# Designing a minibinder for a flavodoxin-like protein

The target is a flavodoxin-like domain-containing protein from Peptostreptococcaceae, possibly just one domain of it. Its site combines a helical surface rich in methionine and other nonpolar residues with loops offering backbone groups and lysines.

Target sequence: MKNIVVYKSKYGSTEKYAKWIGEELNCKVSKIGNINIDDLLNYDNIVFGGWLHAGSIKGFKQIYKDIDKLKNKNLIVFSVGLSIMDDKILEEVNKNNFKDTDNIKHFYLRGAFNYKNLTAPDKLMMNMFKMILKRQKEEEMDENTKGMLEAYTTPVDFTDKDSIKPIIDAINIINLQ

Starting binder, 74 residues: GVKELAKAFMAYFGGGIPPSKLLILLIDEFEKNGFISKKAAKRFKKEARKMKDDSDDDDDEDDLYNLLKKIKNA

Backbone model:
Amino acid sequence: MKNIVVYKSKYGSTEKYAKWIGEELNCKVSKIGNINIDDLLNYDNIVFGGWLHAGSIKGFKQIYKDIDKLKNKNLIVFSVGLSIMDDKILEEVNKNNFKDTDNIKHFYLRGAFNYKNLTAPDKLMMNMFKMILKRQKEEEMDENTKGMLEAYTTPVDFTDKDSIKPIIDAINIINLQ
Amino acid sequence: GVKELAKAFMAYFGGGIPPSKLLILLIDEFEKNGFISKKAAKRFKKEARKMKDDSDDDDDEDDLYNLLKKIKNA
Repeated sequence: MKNIVVYKSKYGSTEKYAKWIGEELNCKVSKIGNINIDDLLNYDNIVFGGWLHAGSIKGFKQIYKDIDKLKNKNLIVFSVGLSIMDDKILEEVNKNNFKDTDNIKHFYLRGAFNYKNLTAPDKLMMNMFKMILKRQKEEEMDENTKGMLEAYTTPVDFTDKDSIKPIIDAINIINLQ
Repeated sequence: GVKELAKAFMAYFGGGIPPSKLLILLIDEFEKNGFISKKAAKRFKKEARKMKDDSDDDDDEDDLYNLLKKIKNA
């Protein structure tokens, strides 16, 4: 079976996972903007990865709008977010992105935060927040506010290469059938 | 307040809220701190509510950036 990994990444974590999966499957890895739906028709197994934004998996709509053309393909989706996932959040993400009748396996993977890697608008919002924080006494800050203050200088990286194993196992099971 | 804004930033980077919602809270705090006038804050919030929080289109990032520059320079 022929595999492809397609991704949309904002901060690099989704790209990192996509490249790790592509290495394990020894297959092509492509940004969503570099392919079209007709390119995907050449593959049997399609792994799509996107970062979570307001409950939506960014980039996935570009594939899902043509889902009927992919009905004979195996579609696996991973989403990347900072939060520890719970069942209610996962249910809401699934509801927002998939129909119950879709045969799509979804996996949630944890990402990273690094101020220096932020896009210009995100960095600007953080810098504006810092202007507000300079007016606050540190002893009056709660833990969330202190955590945000640390975020300017201390990267957080929850990415884990071993987290891709369920995705690899799912593809290997499909390929044996 | 600052506590709500901190939680909003965490939710934004965690994928739980759109940039327009975060920006409205940020504008409110900018007004409260005197960085922008009440009149300017009202105008900027109106612009923020018009922003399209479309999940697949990168056009909203340019709109966000342009509005943020206006706010910082006000």

Every structure and outcome here is computed; nothing has been measured. Each step alters the template, the best design so far. Changed positions belong to the binder, and the residues they contact belong to the target.

## Step 1: M10->Q

M10, in helix 1, rests against N144 and M148. Could M10->Q strengthen binding?

No, predicted binding stays level, and the template is kept. Glutamine still touches M148 and hydrogen-bonds to N144, plausibly trading some nonpolar contact for a polar one.

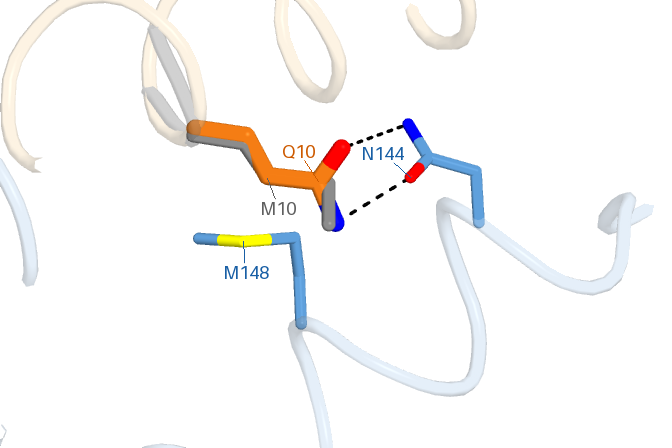
M10->Q beside target N144 and M148, with the old side chain gray, the new one orange and target residues blue. Here and below, any dashes link polar atoms that lie close in one sampled model; the description keeps to bonds found in a majority of the models.

## Step 2: F9->M

F9, in helix 1, nestles among M125, M126, F129 and M148. Claim: the F9->M variant and the template bind about equally. True or false?

True, as predicted, so the template stands. Methionine reaches the same partners, suggesting that this hollow needs nonpolar bulk but no ring.

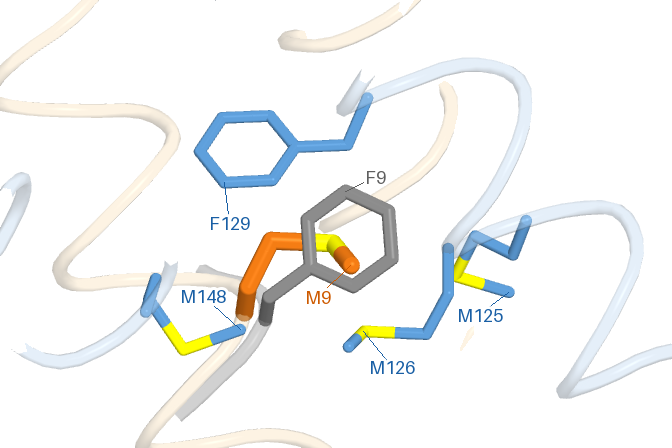
F9->M with target M125, M126, F129 and M148.

## Step 3: G14->D

G14, ending helix 1, only grazes L52, G81, L82 and S83. Would G14->D be a gain or a loss?

A predicted gain, and this becomes the template. Aspartate lies against L82 and S83, hydrogen-bonding to both backbones and the S83 side chain. Its carboxylate probably anchors a loop that glycine leaves unused.

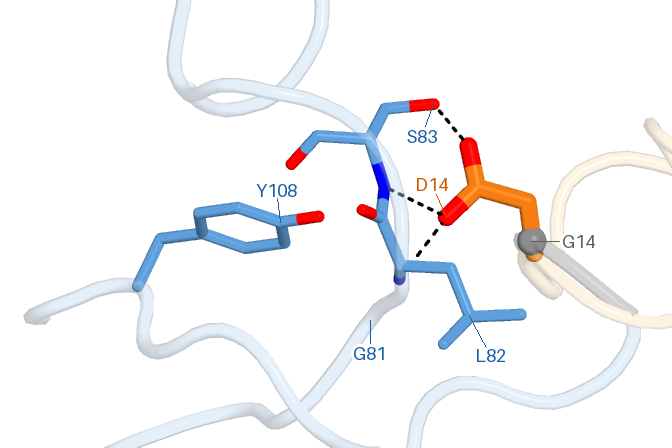
G14->D with target G81, L82, S83 and Y108.

## Step 4: D53->L/E61->V/L68->Y

Loop residue D53 brushes H53 and A54. In helix 4, E61 salt-bridges to K10, touches P121 and sits near the like-charged D122, while L68 contacts P121, L124, M125 and M128. Is this variant likely to gain or lose affinity?

It is predicted to lose a great deal and is discarded. L53 merely grazes M125, V61 keeps only P121, and Y68 shifts to L124, N127 and M128. The lost salt bridge and bulkier tyrosine are both suspects, but neither is isolated.

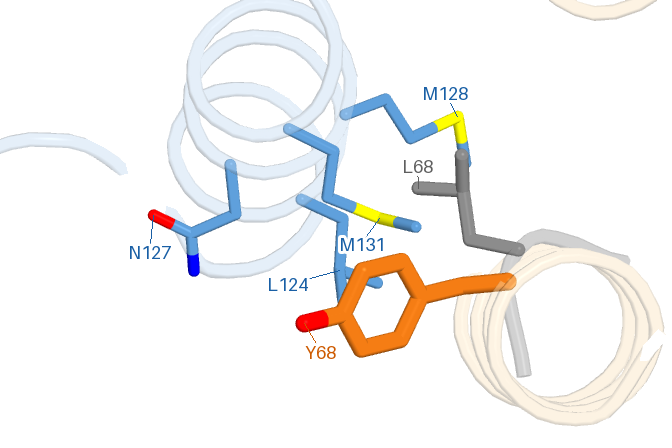
L68->Y with target L124, N127, M128 and M131, the old binder overlaid on the new pose.

## Step 5: F9->M

In the template carrying D14, F9 still meets M125, M126, F129 and M148. How does F9->M alter recognition now?

Predicted recognition is essentially unchanged, and F9 stays. Methionine again keeps those contacts, so the two side chains appear interchangeable.

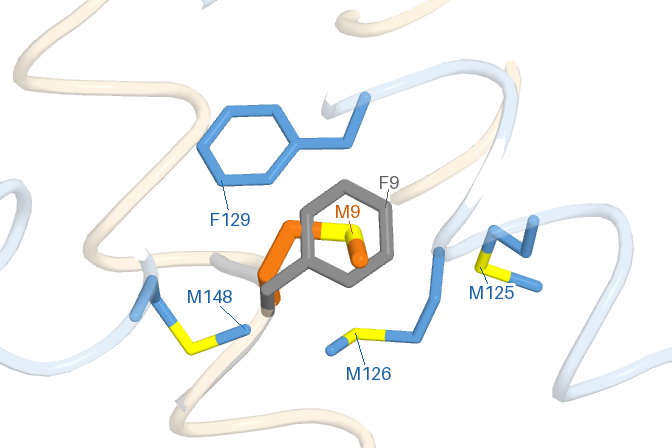
F9->M among target M125, M126, F129 and M148.

## Step 6: G15->M/F30->Y/Y65->R

Loop residue G15 makes backbone hydrogen bonds with A54 and G55. F30, in helix 2, contacts M128, M131 and I132; Y65, in helix 4, covers A120, P121 and L124. Could these changes boost binding?

No, they likely reduce it and are dropped. M15 keeps the backbone bonds and reaches L52 and I89. Y30 bonds to the M128 backbone but loses M131, and R65 retains only P121. Thinner nonpolar coverage may be the cost, though blame cannot be assigned.

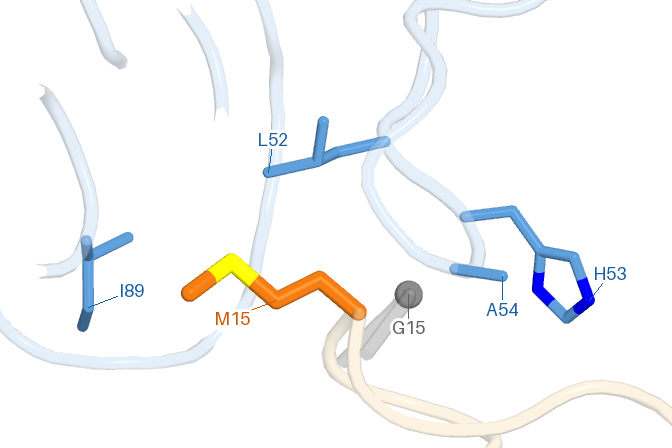
G15->M with target L52, H53, A54 and I89.

## Step 7: M10->G

M10 leans on N144 and M148. Claim: the M10->G variant binds about as well as the template. True or false?

False; predicted binding is weaker, so M10 stays. Glycine makes no lasting contact and may also loosen the helix. Since glutamine is tolerated, reaching the target seems to matter more than being nonpolar.

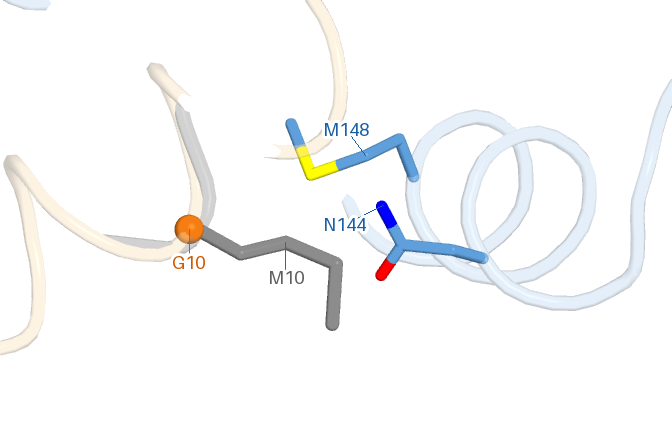
M10->G with target N144 and M148.

## Step 8: D60->H

D60, in helix 4, forms a salt bridge with K58. Would D60->H help or hurt binding?

The prediction is a large loss, and D60 stays. Histidine finds no steady partner. Binder D56 pairs with K58 instead, apparently without compensating, which suggests that the charge's placement matters.

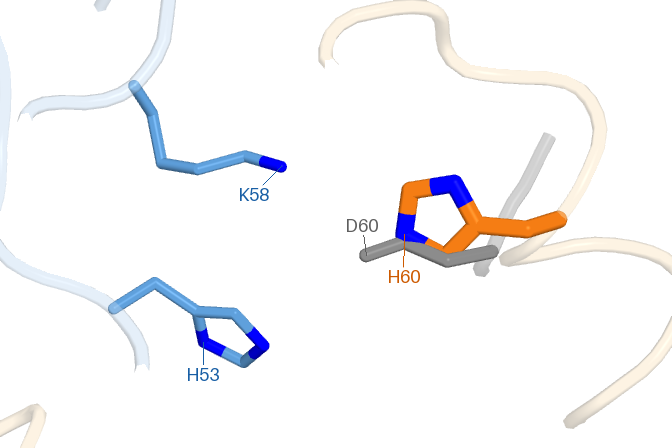
D60->H with target H53 and K58.

## Step 9: F9->M/I17->M/D54->N

F9 sits among M125, M126, F129 and M148. In the loops, I17 grazes A54, and D54 bonds through its backbone to K61. Assess whether this variant gains or loses affinity.

It likely gains, and all three changes enter the template. M9 keeps the same partners and M17 still only grazes A54, while N54 hydrogen-bonds to S56, K58 and the H53 backbone. F9->M alone is neutral, which points toward the loop changes without singling out either.

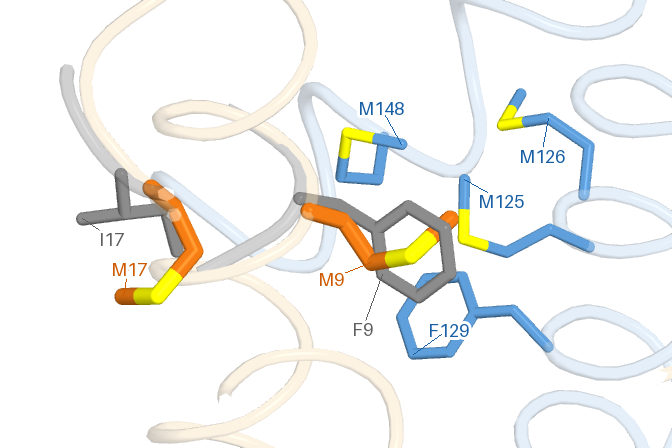
F9->M and I17->M, with target M125, M126, F129 and M148.

## Step 10: L5->M/F13->I/L22->K

In helix 1, L5 touches F129, and F13 contacts F113, L118, D122 and M126. L22, in helix 2, rests on M125. How do these changes affect recognition?

Predicted recognition worsens sharply, so the template is retained. M5 moves to I132 and L133, I13 gains L82 but loses L118 and D122, and K22 hardly reaches M125. A smaller side chain at 13 and a charge beside nonpolar surface could both contribute.

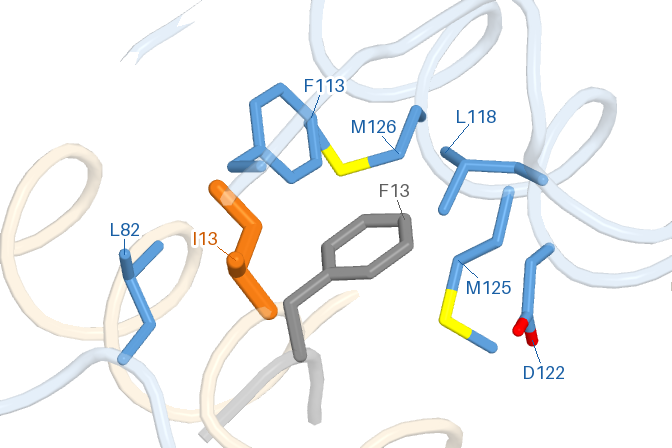
F13->I with target L82, F113, L118, D122, M125 and M126.

## Step 11: A6->S

A6, in helix 1, sits against T145. Could A6->S tighten binding?

No, binding is expected to hold level, and A6 stays. Serine touches N144 and T145 and hydrogen-bonds to T145, perhaps only repaying the cost of taking its hydroxyl out of water.

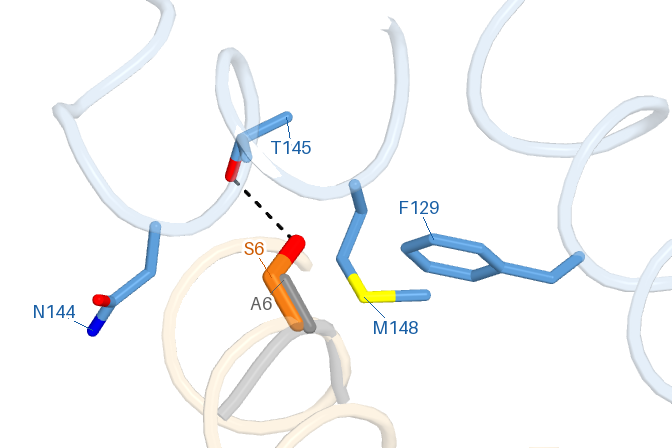
A6->S with target F129, N144, T145 and M148.

## Step 12: F30->N/D60->N/L64->A

F30 covers M128, M131 and I132. D60 now bonds to H53 as well as K58, and L64, in helix 4, skims P121 and D122. Claim: this variant and the template bind about equally. True or false?

False; the variant is predicted to bind far worse and is set aside. N30 bonds to the M128 backbone but packs only against I132, N60 has no stable contact, and A64 just brushes M125. Losing the charge at 60 echoes step 8, though the other changes may also hurt.

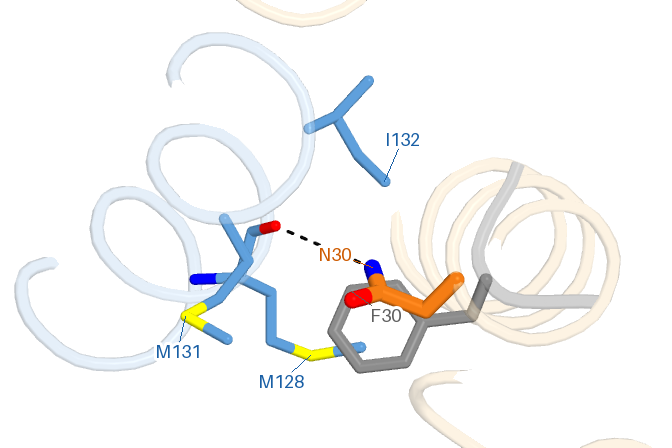
F30->N with target M128, M131 and I132.

## Step 13: F35->L

Loop residue F35 lies against M131 and R135. Would F35->L be a gain or a loss?

Neither, by prediction, so F35 remains. Leucine keeps M131, and binder N33 now packs against I132 and R135 while losing its backbone bond to R135. The ring seems dispensable.

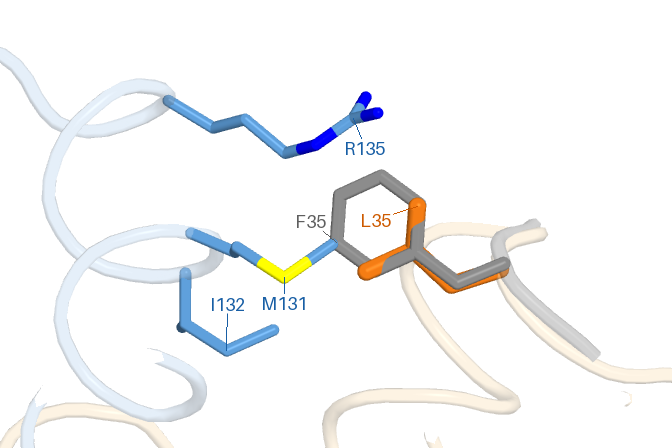
F35->L with target M131, I132 and R135.

## Step 14: N54->A

N54 hydrogen-bonds to S56, K58 and the H53 backbone. Is N54->A likely to gain or lose affinity?

Likely neither, and the template keeps N54. Alanine only grazes S56 and K61, while binder D56 gains bonds to the backbones of G59 and K61. The loop may compensate, or the gain in step 9 may owe little to asparagine's bonds.

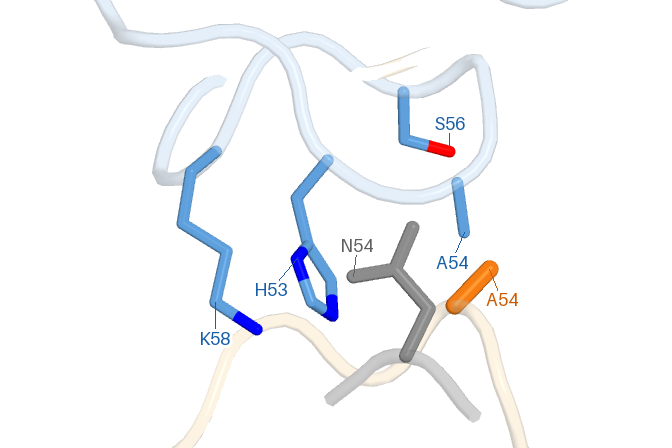
N54->A with target H53, A54, S56 and K58.

## Step 15: D14->F/G16->T/F35->I

D14 hydrogen-bonds to L82 and S83, loop residue G16 skims A54 and G55, and F35 touches M131 and R135. How do these changes alter recognition?

Predicted recognition worsens, and they are not kept. F14 lies against L82 and S83 without hydrogen bonds, T16 has no steady partner, and I35 retains only M131. Given step 3, losing aspartate is a plausible cause, though not isolated here.

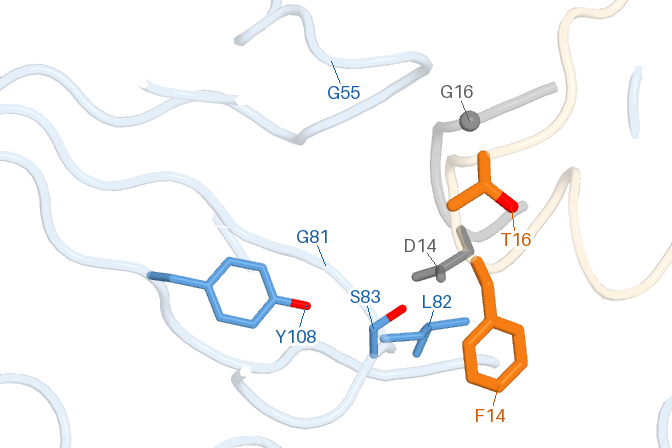
D14->F and G16->T, with target G55, G81, L82, S83 and Y108.

## What the target wants

The best design comes from step 9 and carries F9->M/G14->D/I17->M/D54->N. It is predicted to bind far better than the start, with a confidently modelled interface.

Final binder: GVKELAKAMMAYFDGGMPPSKLLILLIDEFEKNGFISKKAAKRFKKEARKMKDNSDDDDDEDDLYNLLKKIKNA

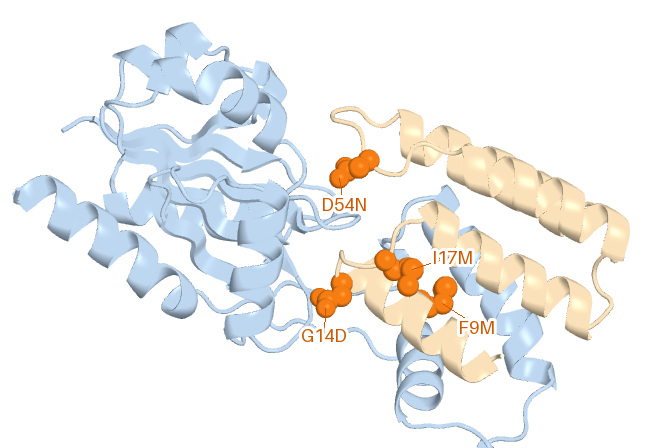
The final complex, target pale blue and binder pale orange, with side chains that differ from the start as orange spheres.

The predictions most clearly favor aspartate at two binder positions: 14, for the target's L82 and S83, and 60, for its K58. They accept phenylalanine or methionine at 9, methionine or glutamine at 10, alanine or serine at 6, phenylalanine or leucine at 35, and asparagine or alanine at 54.

On weaker evidence from combined changes, they favor keeping binder F13, L22, F30, Y65 and L68 against the target's nonpolar surface, and E61 beside its K10. Avoid removing the side chain at 10, neutralizing 60, or trading broad nonpolar contact for polar groups. An added hydrogen bond alone does not guarantee stronger predicted binding.